Substitutions in a nanobody against a Cetobacterium protein

The target was a dinitrogenase iron-molybdenum cofactor biosynthesis domain-containing protein from Cetobacterium.

Target sequence: MKIAIVADNNKVSQHFGKAPGFFVYDGTNKTYYESIGHGAIPKQLKELGIDFVACGGIGEGAMNNLKEMNIKAFTGLEGFCDDIANGFFKQILVTGNSGCNSHDHSHHSHHSCNCKCGK

Starting nanobody, numbered sequentially along the chain: EVQLVESGGGLVQAGGSLGLSCSASGLISSFIESGWYRQAPGKQREFVARILGTTTKNYADTVKGRFTISRDNAKNTVYLQMNSLKPEDTAVYYCSSIDPSANDYWGQGTLVTVSS

The predicted pose of the binder on its target:
């Protein structure tokens, strides 16, 4: 899973269409992309194969563009992009991968564990 | 497949409290966002509250300070605690969730009636 966060410096942008760029997070890596122009971010996200984007504020035009491109927008966010991204991936780990030591797999065989390998 | 089921709706007097639950059934599901929406008779569905990631919570202005959203990942359950209820809170309450594949899930709704 990859999530984009539209950024103004290190904080989530309150102005999606005017933002200078965005960060892309994949759970281990963080990459910054500059906007190539006003209103260009939705197309940039589509070309990168991004399905999720987070922002603070967004106009109706940009929201419609995201919908046409099948990009899910999370709006109304505040704070540092890294904290927002950490919250997203931590939530996924709690309900998915963090369960490798869970009660439903309380006795992994000696050569398998969902949380640390593909074995 | 994942199914969302709301419970806890009912009749309550103004000023009272009511707790709603939304349970996910099926194979274990990971939800990035869960939320509550409501639809009063003759009106469009409106946002009530959401929980996004681990710690981000947002509320509609009309419910701030009165409603609290929470989540128990071990039970795959999202809660809405509603305090200081008003007649204008009368509505069918729907829960929704979004998984890591961007799939949307909606419950069937639970009716909350607040009498004066």
């Amino acid at each position: 899973m990859k999530i984009a966060i539209v950024a103004d410096n290190n904080k989530v942008s309150q102005h999606f269409g005017k933002a200078p760029g965005f960060f892309v997070y994949d759970g281990t890596n963080k990459t910054y992309y500059e906007s190539i122009g006003h209103g260009a971010i939705p197309k940039q996200l589509k070309e990168l194969g991004i399905d999720f984007v987070a922002c603070g504020g967004i106009g109706e035009g940009a929201m419609n563009n995201l919908k046409e491109m099948n990009i899910k927008a999370f709006t109304g966010l505040e704070g540092f992009c890294d904290d927002i991204a950490n919250g997203f991936f931590k939530q996924i780990l709690v309900t998915g991968n963090s369960g490798c030591n869970s009660h439903d797999h309380s006795h992994h065989s000696h050569h398998s564990c969902n949380c640390k390998c593909g074995k | 497949e994942v199914q969302l089921v709301e419970s806890g709706g009912g009749l309550v007097q103004a000023g009272g409290s009511l707790g709603l639950s939304c349970s996910a059934s099926g194979l274990i599901s990971s939800f990035i966002e869960s939320g509550w929406y409501r639809q009063a008779p003759g009106k469009q569905r409106e946002f009530v509250a959401r929980i996004l990631g681990t710690t981000t919570k947002n509320y509609a202005d009309t419910v701030k300070g009165r409603f609290t959203i929470s989540r128990d990942n071990a039970k795959n359950t999202v809660y809405l605690q509603m305090n200081s209820l008003k007649p204008e809170d009368t509505a069918v309450y729907y829960c929704s969730s979004i998984d890591p594949s961007a799939n949307d899930y909606w419950g069937q709704g639970t009716l909350v009636t607040v009498s004066s």

All structures and binding effects described here came from computation rather than experiment.

The first design carried I28T+T56S+N58R, and the modelled interface deteriorated sharply. In the starting binder, Thr56 of CDR2 rested against the target's Leu77, while Ile28 and Asn58 only grazed the target's Thr95 and Gly76, respectively. The variant could not be placed reliably. Removing the methyl group at position 56 or adding a long, charged arginine may have contributed, but the effects could not be separated. The starting sequence remained the incumbent, the best design so far.

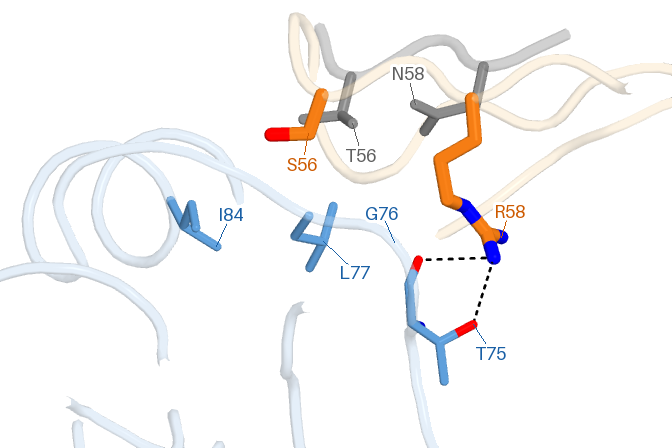
N58R and T56S near the target's Thr75, Gly76, Leu77 and Ile84, with old side chains in gray, new ones in orange and target residues in blue. The close-ups each come from a single predicted structure, whose polar contacts are dashed; the description keeps to bonds found in a majority of the models.

With I32V+I98T+A102P, the modelled interface improved. In CDR1, Ile32 had contacted a hydrophobic patch formed by the target's Met1, Phe52, Phe74, Phe88 and Ile92; the shorter valine kept Met1, Phe52 and Phe88. In CDR3, Thr98 lay against the target's Lys72 as isoleucine had, and Pro102 added Lys72 to alanine's contact with the target's Phe52. Proline may also have stiffened the loop, though no substitution could be credited alone. The binder shifted and lost some contacts with the target's Gly87 and Gln91, yet this design became the incumbent.

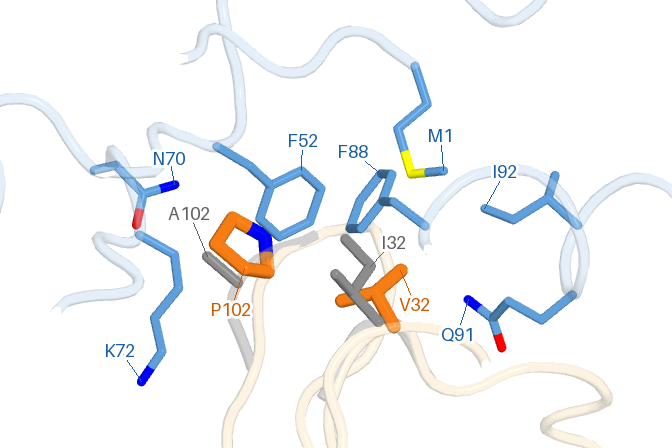
I32V and A102P, with the old binder laid onto the new pose, near the target's Met1, Phe52, Lys72, Phe88 and Ile92.

F31I made the modelled interface deteriorate. The backbone of Phe31 had hydrogen-bonded to the target's Gln91, whereas Ile31 bonded to the backbone of the target's Ile92 and touched Val94. The binder moved, gaining a salt bridge from its Lys64 to the target's Glu78 but separating its Leu52 from the target's Leu77. The new contacts apparently did not make up for the old arrangement, and Phe31 stayed.

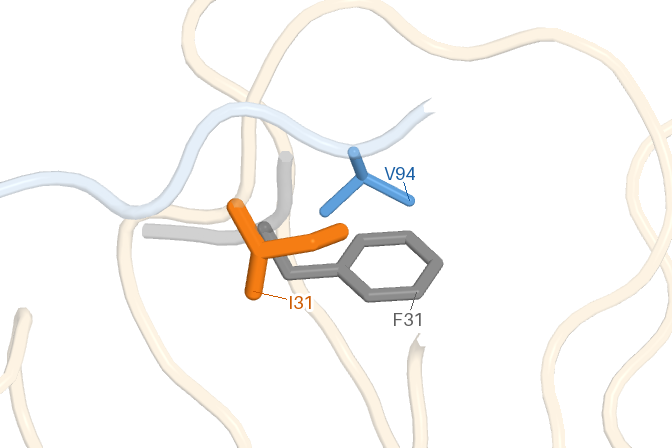
F31I beside the target's Val94, with the old binder laid onto the new pose.

Next came E33V+S101L, under which the modelled interface deteriorated greatly. The binder's Glu33 had lain against the target's Phe74, and Ser101 had no consistent partner. No dependable binding position emerged for the variant. A short, branched valine may have been a poor substitute for glutamate's reach, although the leucine could also have been responsible. Neither was kept.

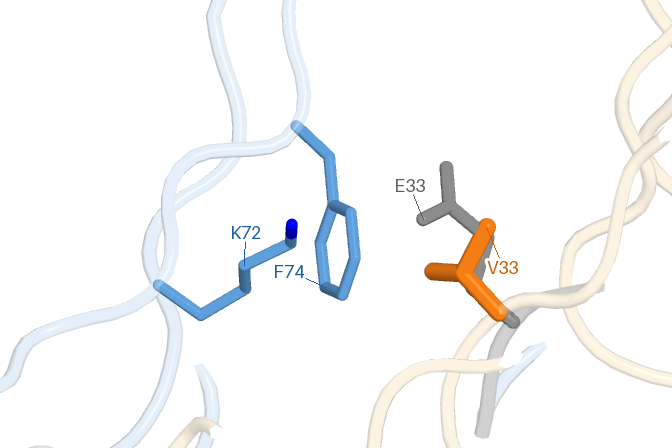
E33V near the target's Lys72 and Phe74, with the variant laid onto the earlier pose.

T55S+D99E+P100D also brought a steep deterioration in the modelled interface. The binder's Pro100 had contacted the target's Met1, while Thr55 and Asp99 merely brushed the target's Gly87 and Phe52, respectively. The variant's placement was uncertain. Aspartate at position 100 would put a charge beside a hydrophobic side chain and remove proline's constraint on the loop, a plausible but untested explanation. The incumbent stood.

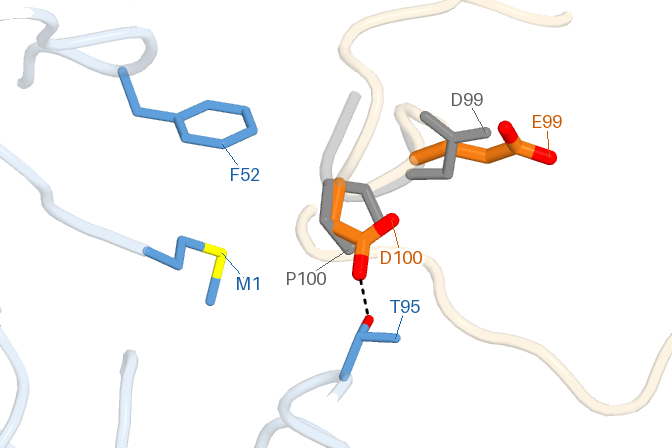
P100D and D99E near the target's Met1, Phe52 and Thr95.

When F31S was tried, the modelled interface deteriorated. Serine preserved the backbone hydrogen bond to the target's Gln91, and neighbouring binder residues gained contacts, but the binder's Leu52 lost the target's Phe88. Both replacements of Phe31 had thus cost Leu52 a hydrophobic partner. The aromatic ring may have supported the binder's loops, even though this residue met the target through its backbone. It was retained.

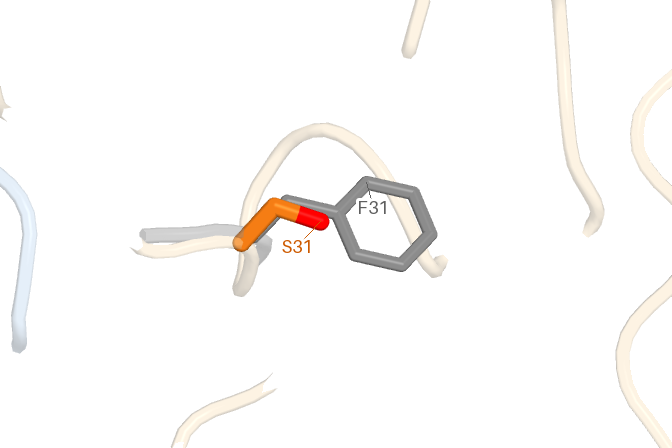
F31S, with the old binder laid onto the new pose and no target residue close enough to be drawn.

The design with T54V+P100M improved the modelled interface substantially. Val54 kept threonine's backbone-to-backbone hydrogen bond with the target's Gly87 and its contacts with Lys90 and Gln91, giving up only the side-chain bond to Gly87. Met100 kept proline's contact with the target's Met1 and also reached Ile92. As the binder shifted, its Val32 met Ile92 too, and its framework residues Arg71 and Asn73 regained interactions with Gln91. Fuller coverage of the hydrophobic patch probably helped, although neither substitution was tested alone. Both entered the incumbent.

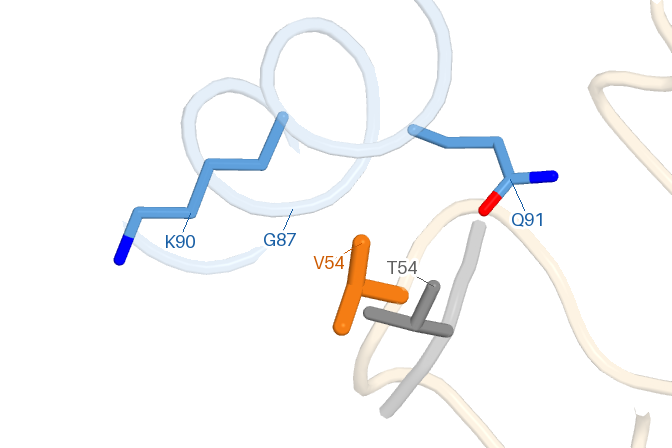
T54V beside the target's Gly87, Lys90 and Gln91, with the old binder laid onto the new pose.

Under E33A+T98V+N103R, the modelled interface deteriorated severely. Ala33 still touched the target's Phe74, Val98 still touched the target's Lys72, and position 103 remained without a stable partner. The differences lay elsewhere: the binder's Arg50 and Asn58 moved toward the target's Phe74, Thr75 and Gly76, its Arg50 and Leu52 left the target's Leu77, and its Phe31 lost the bond to Gln91. The design was discarded.

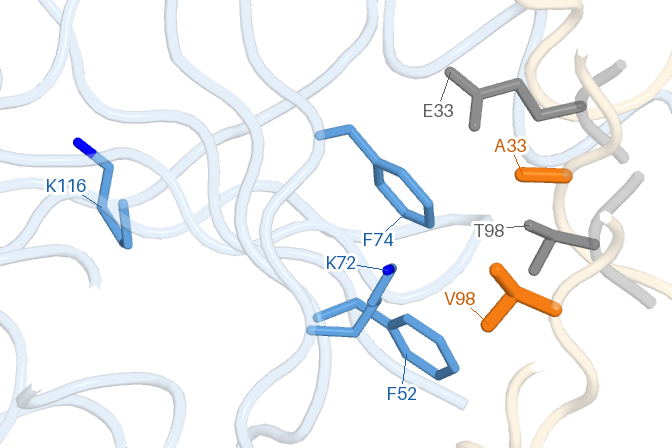
T98V and E33A near the target's Phe52, Lys72, Phe74 and Lys116.

E33A alone also caused the modelled interface to deteriorate, though less than the triple substitution had. Contact with the target's Phe74 again survived, and the binder's Arg50 and Leu52 again let go of Leu77. Alanine was therefore enough to produce that rearrangement, suggesting that the longer glutamate helped hold the binder in register. The further damage in the previous design presumably involved T98V, N103R or both. Glu33 stayed.

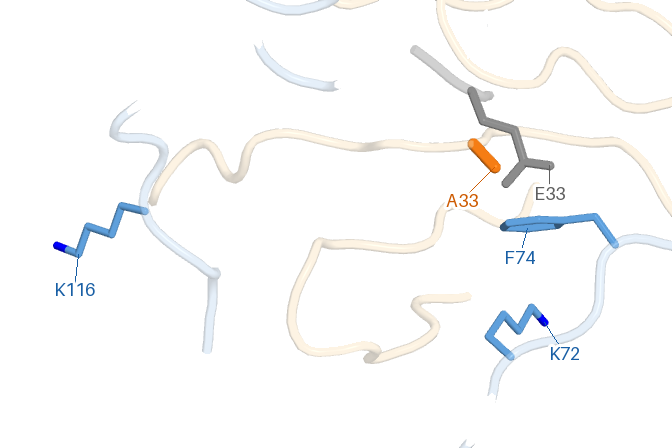
E33A near the target's Lys72, Phe74 and Lys116.

With T55N, the modelled interface improved. Thr55 had skimmed the target's Asp83 and Gly87, and asparagine skimmed only Gly87, so its own contacts did not explain the gain. The pose adjusted, however, bringing the binder's Val54 snugly against Gly87. Asparagine readily adopts the backbone angles of tight turns and may have helped CDR2 settle. Asn55 joined the incumbent.

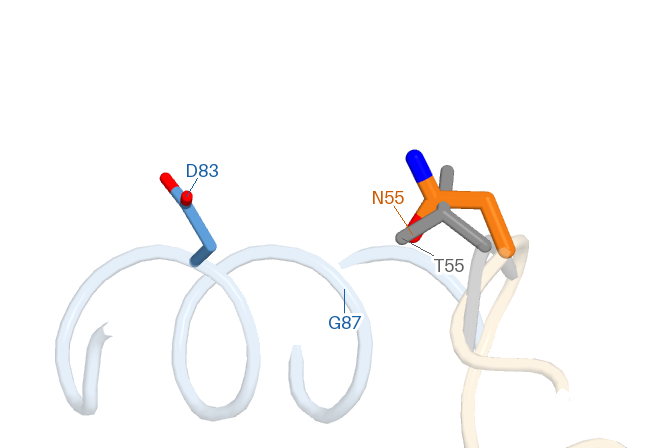
T55N near the target's Asp83 and Gly87.

The modelled interface deteriorated with V54K. Lysine maintained the backbone bond to the target's Gly87 and the contacts with Gly87 and Lys90, but lost valine's contact with Gln91. A compact side chain seemed to fit this helix surface better, and a positive charge near the target's Lys90 may have added repulsion. Valine was kept.

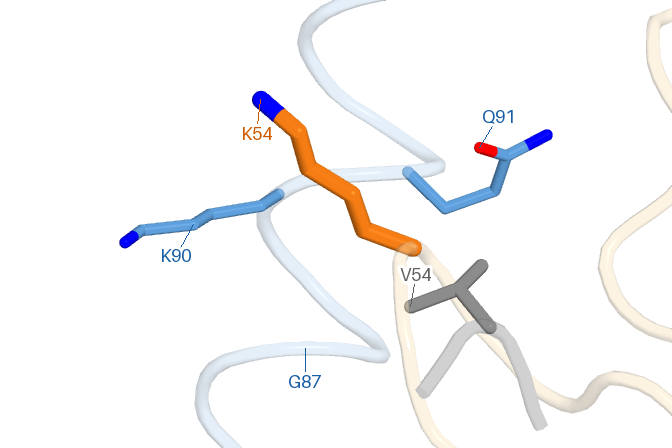
V54K beside the target's Gly87, Lys90 and Gln91.

L52Q+V54I+T98I produced a large deterioration in the modelled interface. The binder's Leu52 had nestled among the target's Phe74, Leu77 and Phe88, with Val54 against the Gly87 region and Thr98 against Lys72. The variant found no credible docking position. Isoleucine at position 98 had been accommodated in the starting design, so a polar glutamine in the hydrophobic cluster was the likelier suspect, though V54I could not be excluded. The incumbent was unchanged.

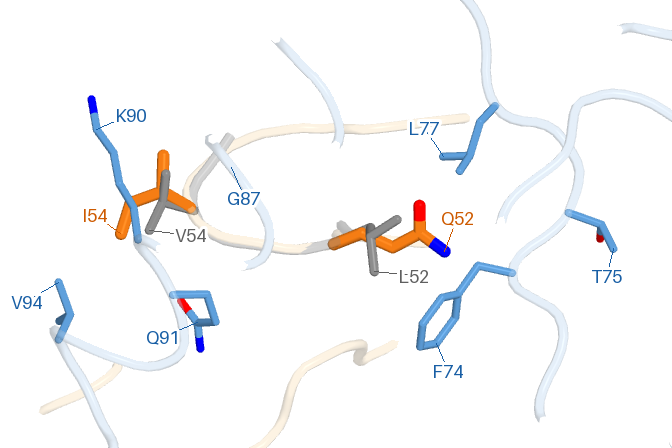
L52Q and V54I near the target's Phe74, Leu77, Gly87, Lys90 and Gln91.

After G53M, the modelled interface deteriorated drastically. The binder's Gly53 had only light contact with the target's Gly87, Phe88 and Gln91, yet replacing it left no reliable complex. Light contact did not necessarily mean spare room: glycine probably let CDR2 approach the helix closely or adopt a bend that methionine disfavored. Glycine remained.

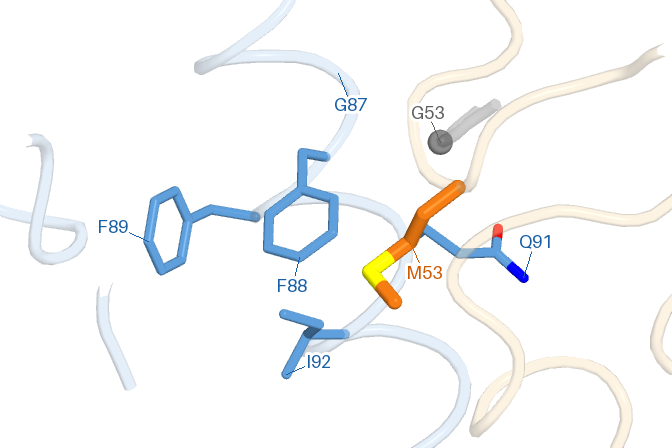
G53M near the target's Gly87, Phe88, Gln91 and Ile92, with the variant laid onto the earlier pose.

T98Y led to a marked deterioration of the modelled interface. Threonine had touched the target's Lys72, and tyrosine reached Phe52 and Phe74 as well. However, the binder shifted, its Asp104 lost the salt bridge to Lys72, its Pro102 left the same lysine, and its Arg50 left the target's Leu77. The bulky ring appeared to gain hydrophobic contact by displacing more useful interactions, and it was not adopted.

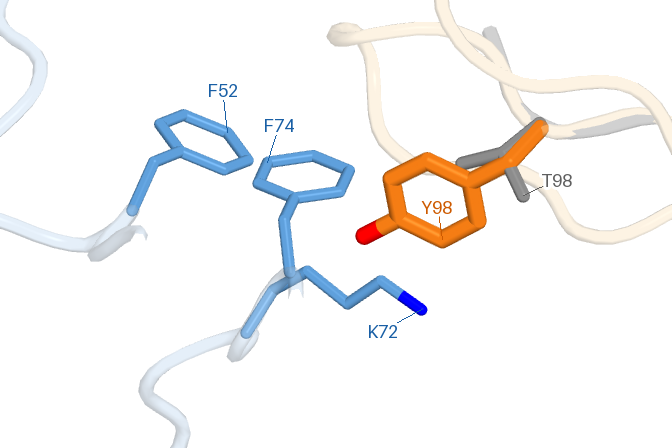
T98Y among the target's Phe52, Lys72 and Phe74, with the old binder laid onto the new pose.

With L52K, the modelled interface deteriorated heavily. Leucine's contacts with the target's Phe74, Leu77 and Phe88 gave way to a complex that could not be modelled with any certainty. Burying a charge among those side chains would be costly. Together with the earlier design containing glutamine here, this suggested a need for a nonpolar residue, and Leu52 stayed.

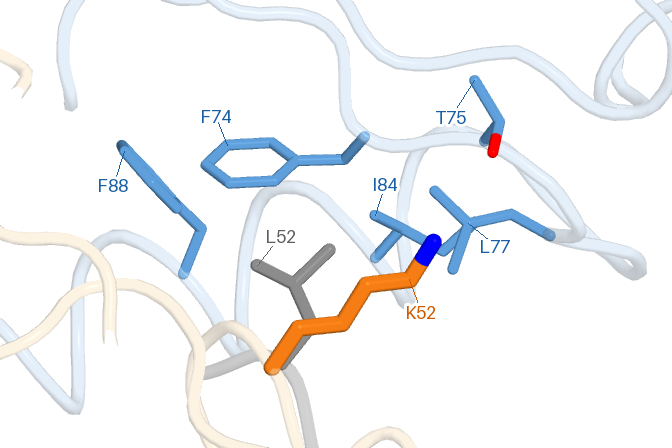
L52K near the target's Phe74, Leu77, Ile84 and Phe88, with the variant laid onto the earlier pose.

For S30M+R50K+N58D, the modelled interface deteriorated considerably. Met30 touched the target's Ile92 and Thr95 but lacked serine's hydrogen bond to Thr95. Lys50 kept arginine's bond to the backbone of the target's Thr75 but lost Leu77, as did the binder's Leu52, while position 58 remained peripheral. Either the missing bond or the uncovered Leu77 could have mattered. None of these substitutions was carried forward.

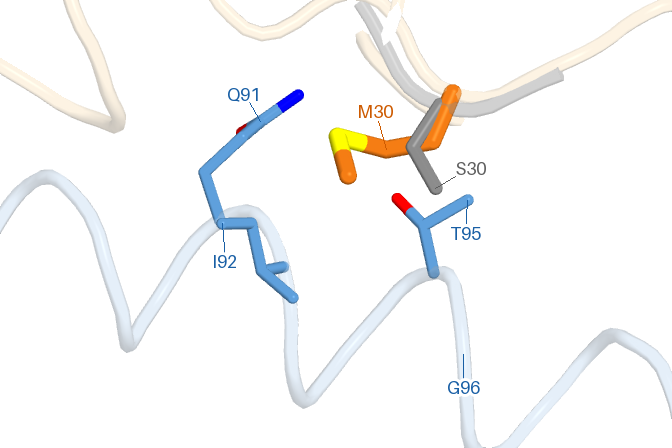
S30M near the target's Gln91, Ile92, Thr95 and Gly96.

D99F+D104W made the modelled interface deteriorate sharply. The binder's Asp99 had been at the fringe of the target's Phe52, and Asp104 had formed the salt bridge with Lys72. With both replaced by aromatic residues, no convincing pose was found. Tryptophan could not supply that charge pairing, although added bulk at either position may also have interfered. Both aspartates were kept.

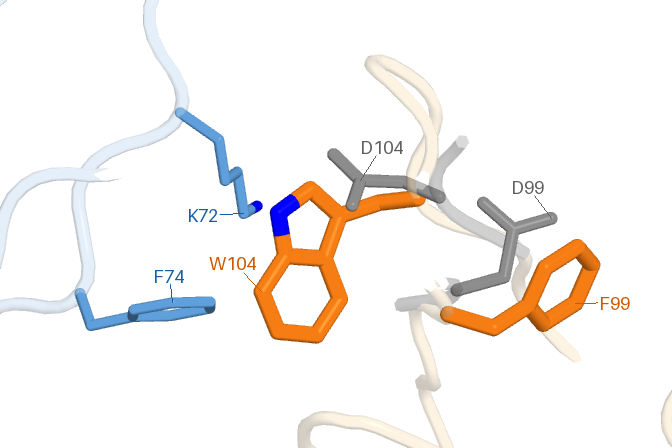
D99F and D104W near the target's Lys72 and Phe74, with the variant laid onto the earlier pose.

A large deterioration in the modelled interface followed S30R+G53R+T56A. The binder's Ser30 had bonded to the target's Thr95, Gly53 had sat by the helix, and Thr56 now only brushed the target's Leu77 and Ile84. The variant had no trustworthy placement. Given the result with methionine at position 53, arginine there might have sufficed, so little could be concluded about the other substitutions. The incumbent held.

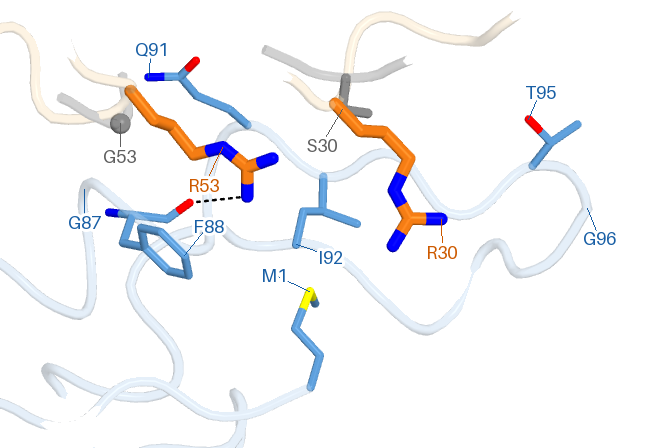
G53R and S30R near the target's Gly87, Phe88, Gln91, Ile92 and Thr95.

With V32H, the modelled interface deteriorated greatly. Valine had fitted against the target's Phe88 and Ile92, whereas the histidine variant could not be docked convincingly. Isoleucine and valine had both been accommodated here, so the larger, polar ring was probably ill suited to the patch. Val32 was retained.

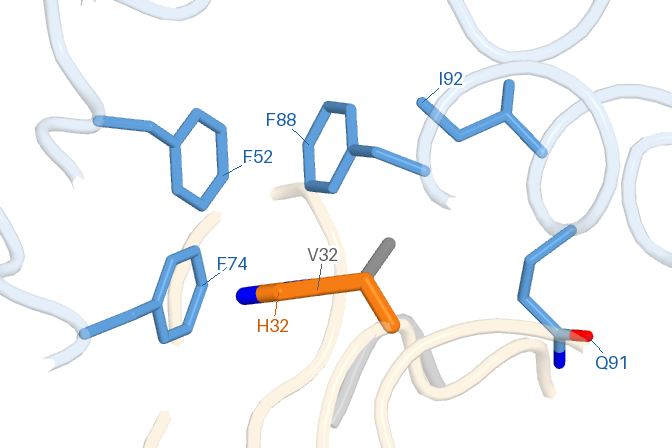
V32H near the target's Phe52, Phe74, Phe88 and Ile92, with the variant laid onto the earlier pose.

The best design overall was the incumbent established by T55N, carrying I32V+T54V+T55N+I98T+P100M+A102P. Its modelled interface was greatly improved over the start and was predicted with confidence.

Final sequence: EVQLVESGGGLVQAGGSLGLSCSASGLISSFVESGWYRQAPGKQREFVARILGVNTKNYADTVKGRFTISRDNAKNTVYLQMNSLKPEDTAVYYCSSTDMSPNDYWGQGTLVTVSS

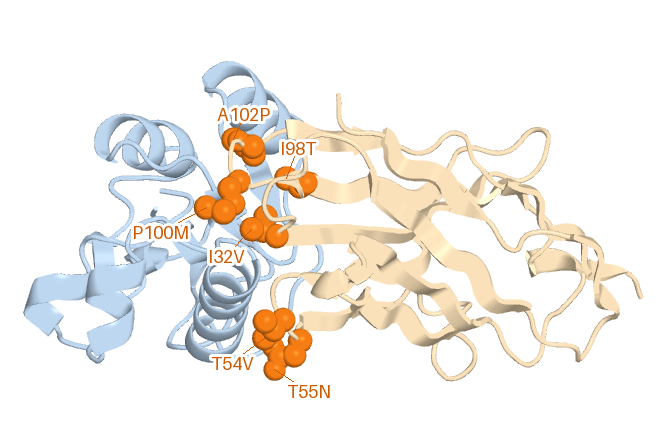
The whole final complex, with the target in pale blue, the binder in pale orange and side chains that differ from the start as orange spheres.

Taken together, the predictions favored nonpolar binder side chains over the target's hydrophobic surface: Val32 against Phe88 and Ile92, Leu52 against Phe74, Leu77 and Phe88, Met100 against Met1 and Ile92, and Pro102 against Phe52. Along the target's helix, they favored a CDR2 with glycine at 53, a compact valine at 54 whose backbone bonded to Gly87, and asparagine at 55. Polar interactions surrounded this core: the binder's Ser30 bonded to Thr95, its Arg50 to the Thr75 backbone, and its Arg71, Asn73 and Phe31 backbone to Gln91, while its Asp104 paired with Lys72 beside a small Thr98. Phenylalanine at 31 and glutamate at 33 appeared to support the pose.

The predictions disfavored polar or charged residues at binder positions 32 and 52, long side chains at 53, lysine at 54, a bulky ring at 98, and smaller replacements at 31 and 33. Extra contacts were generally not worth having if they pulled the binder off the target's Leu77 or broke the salt bridge to Lys72.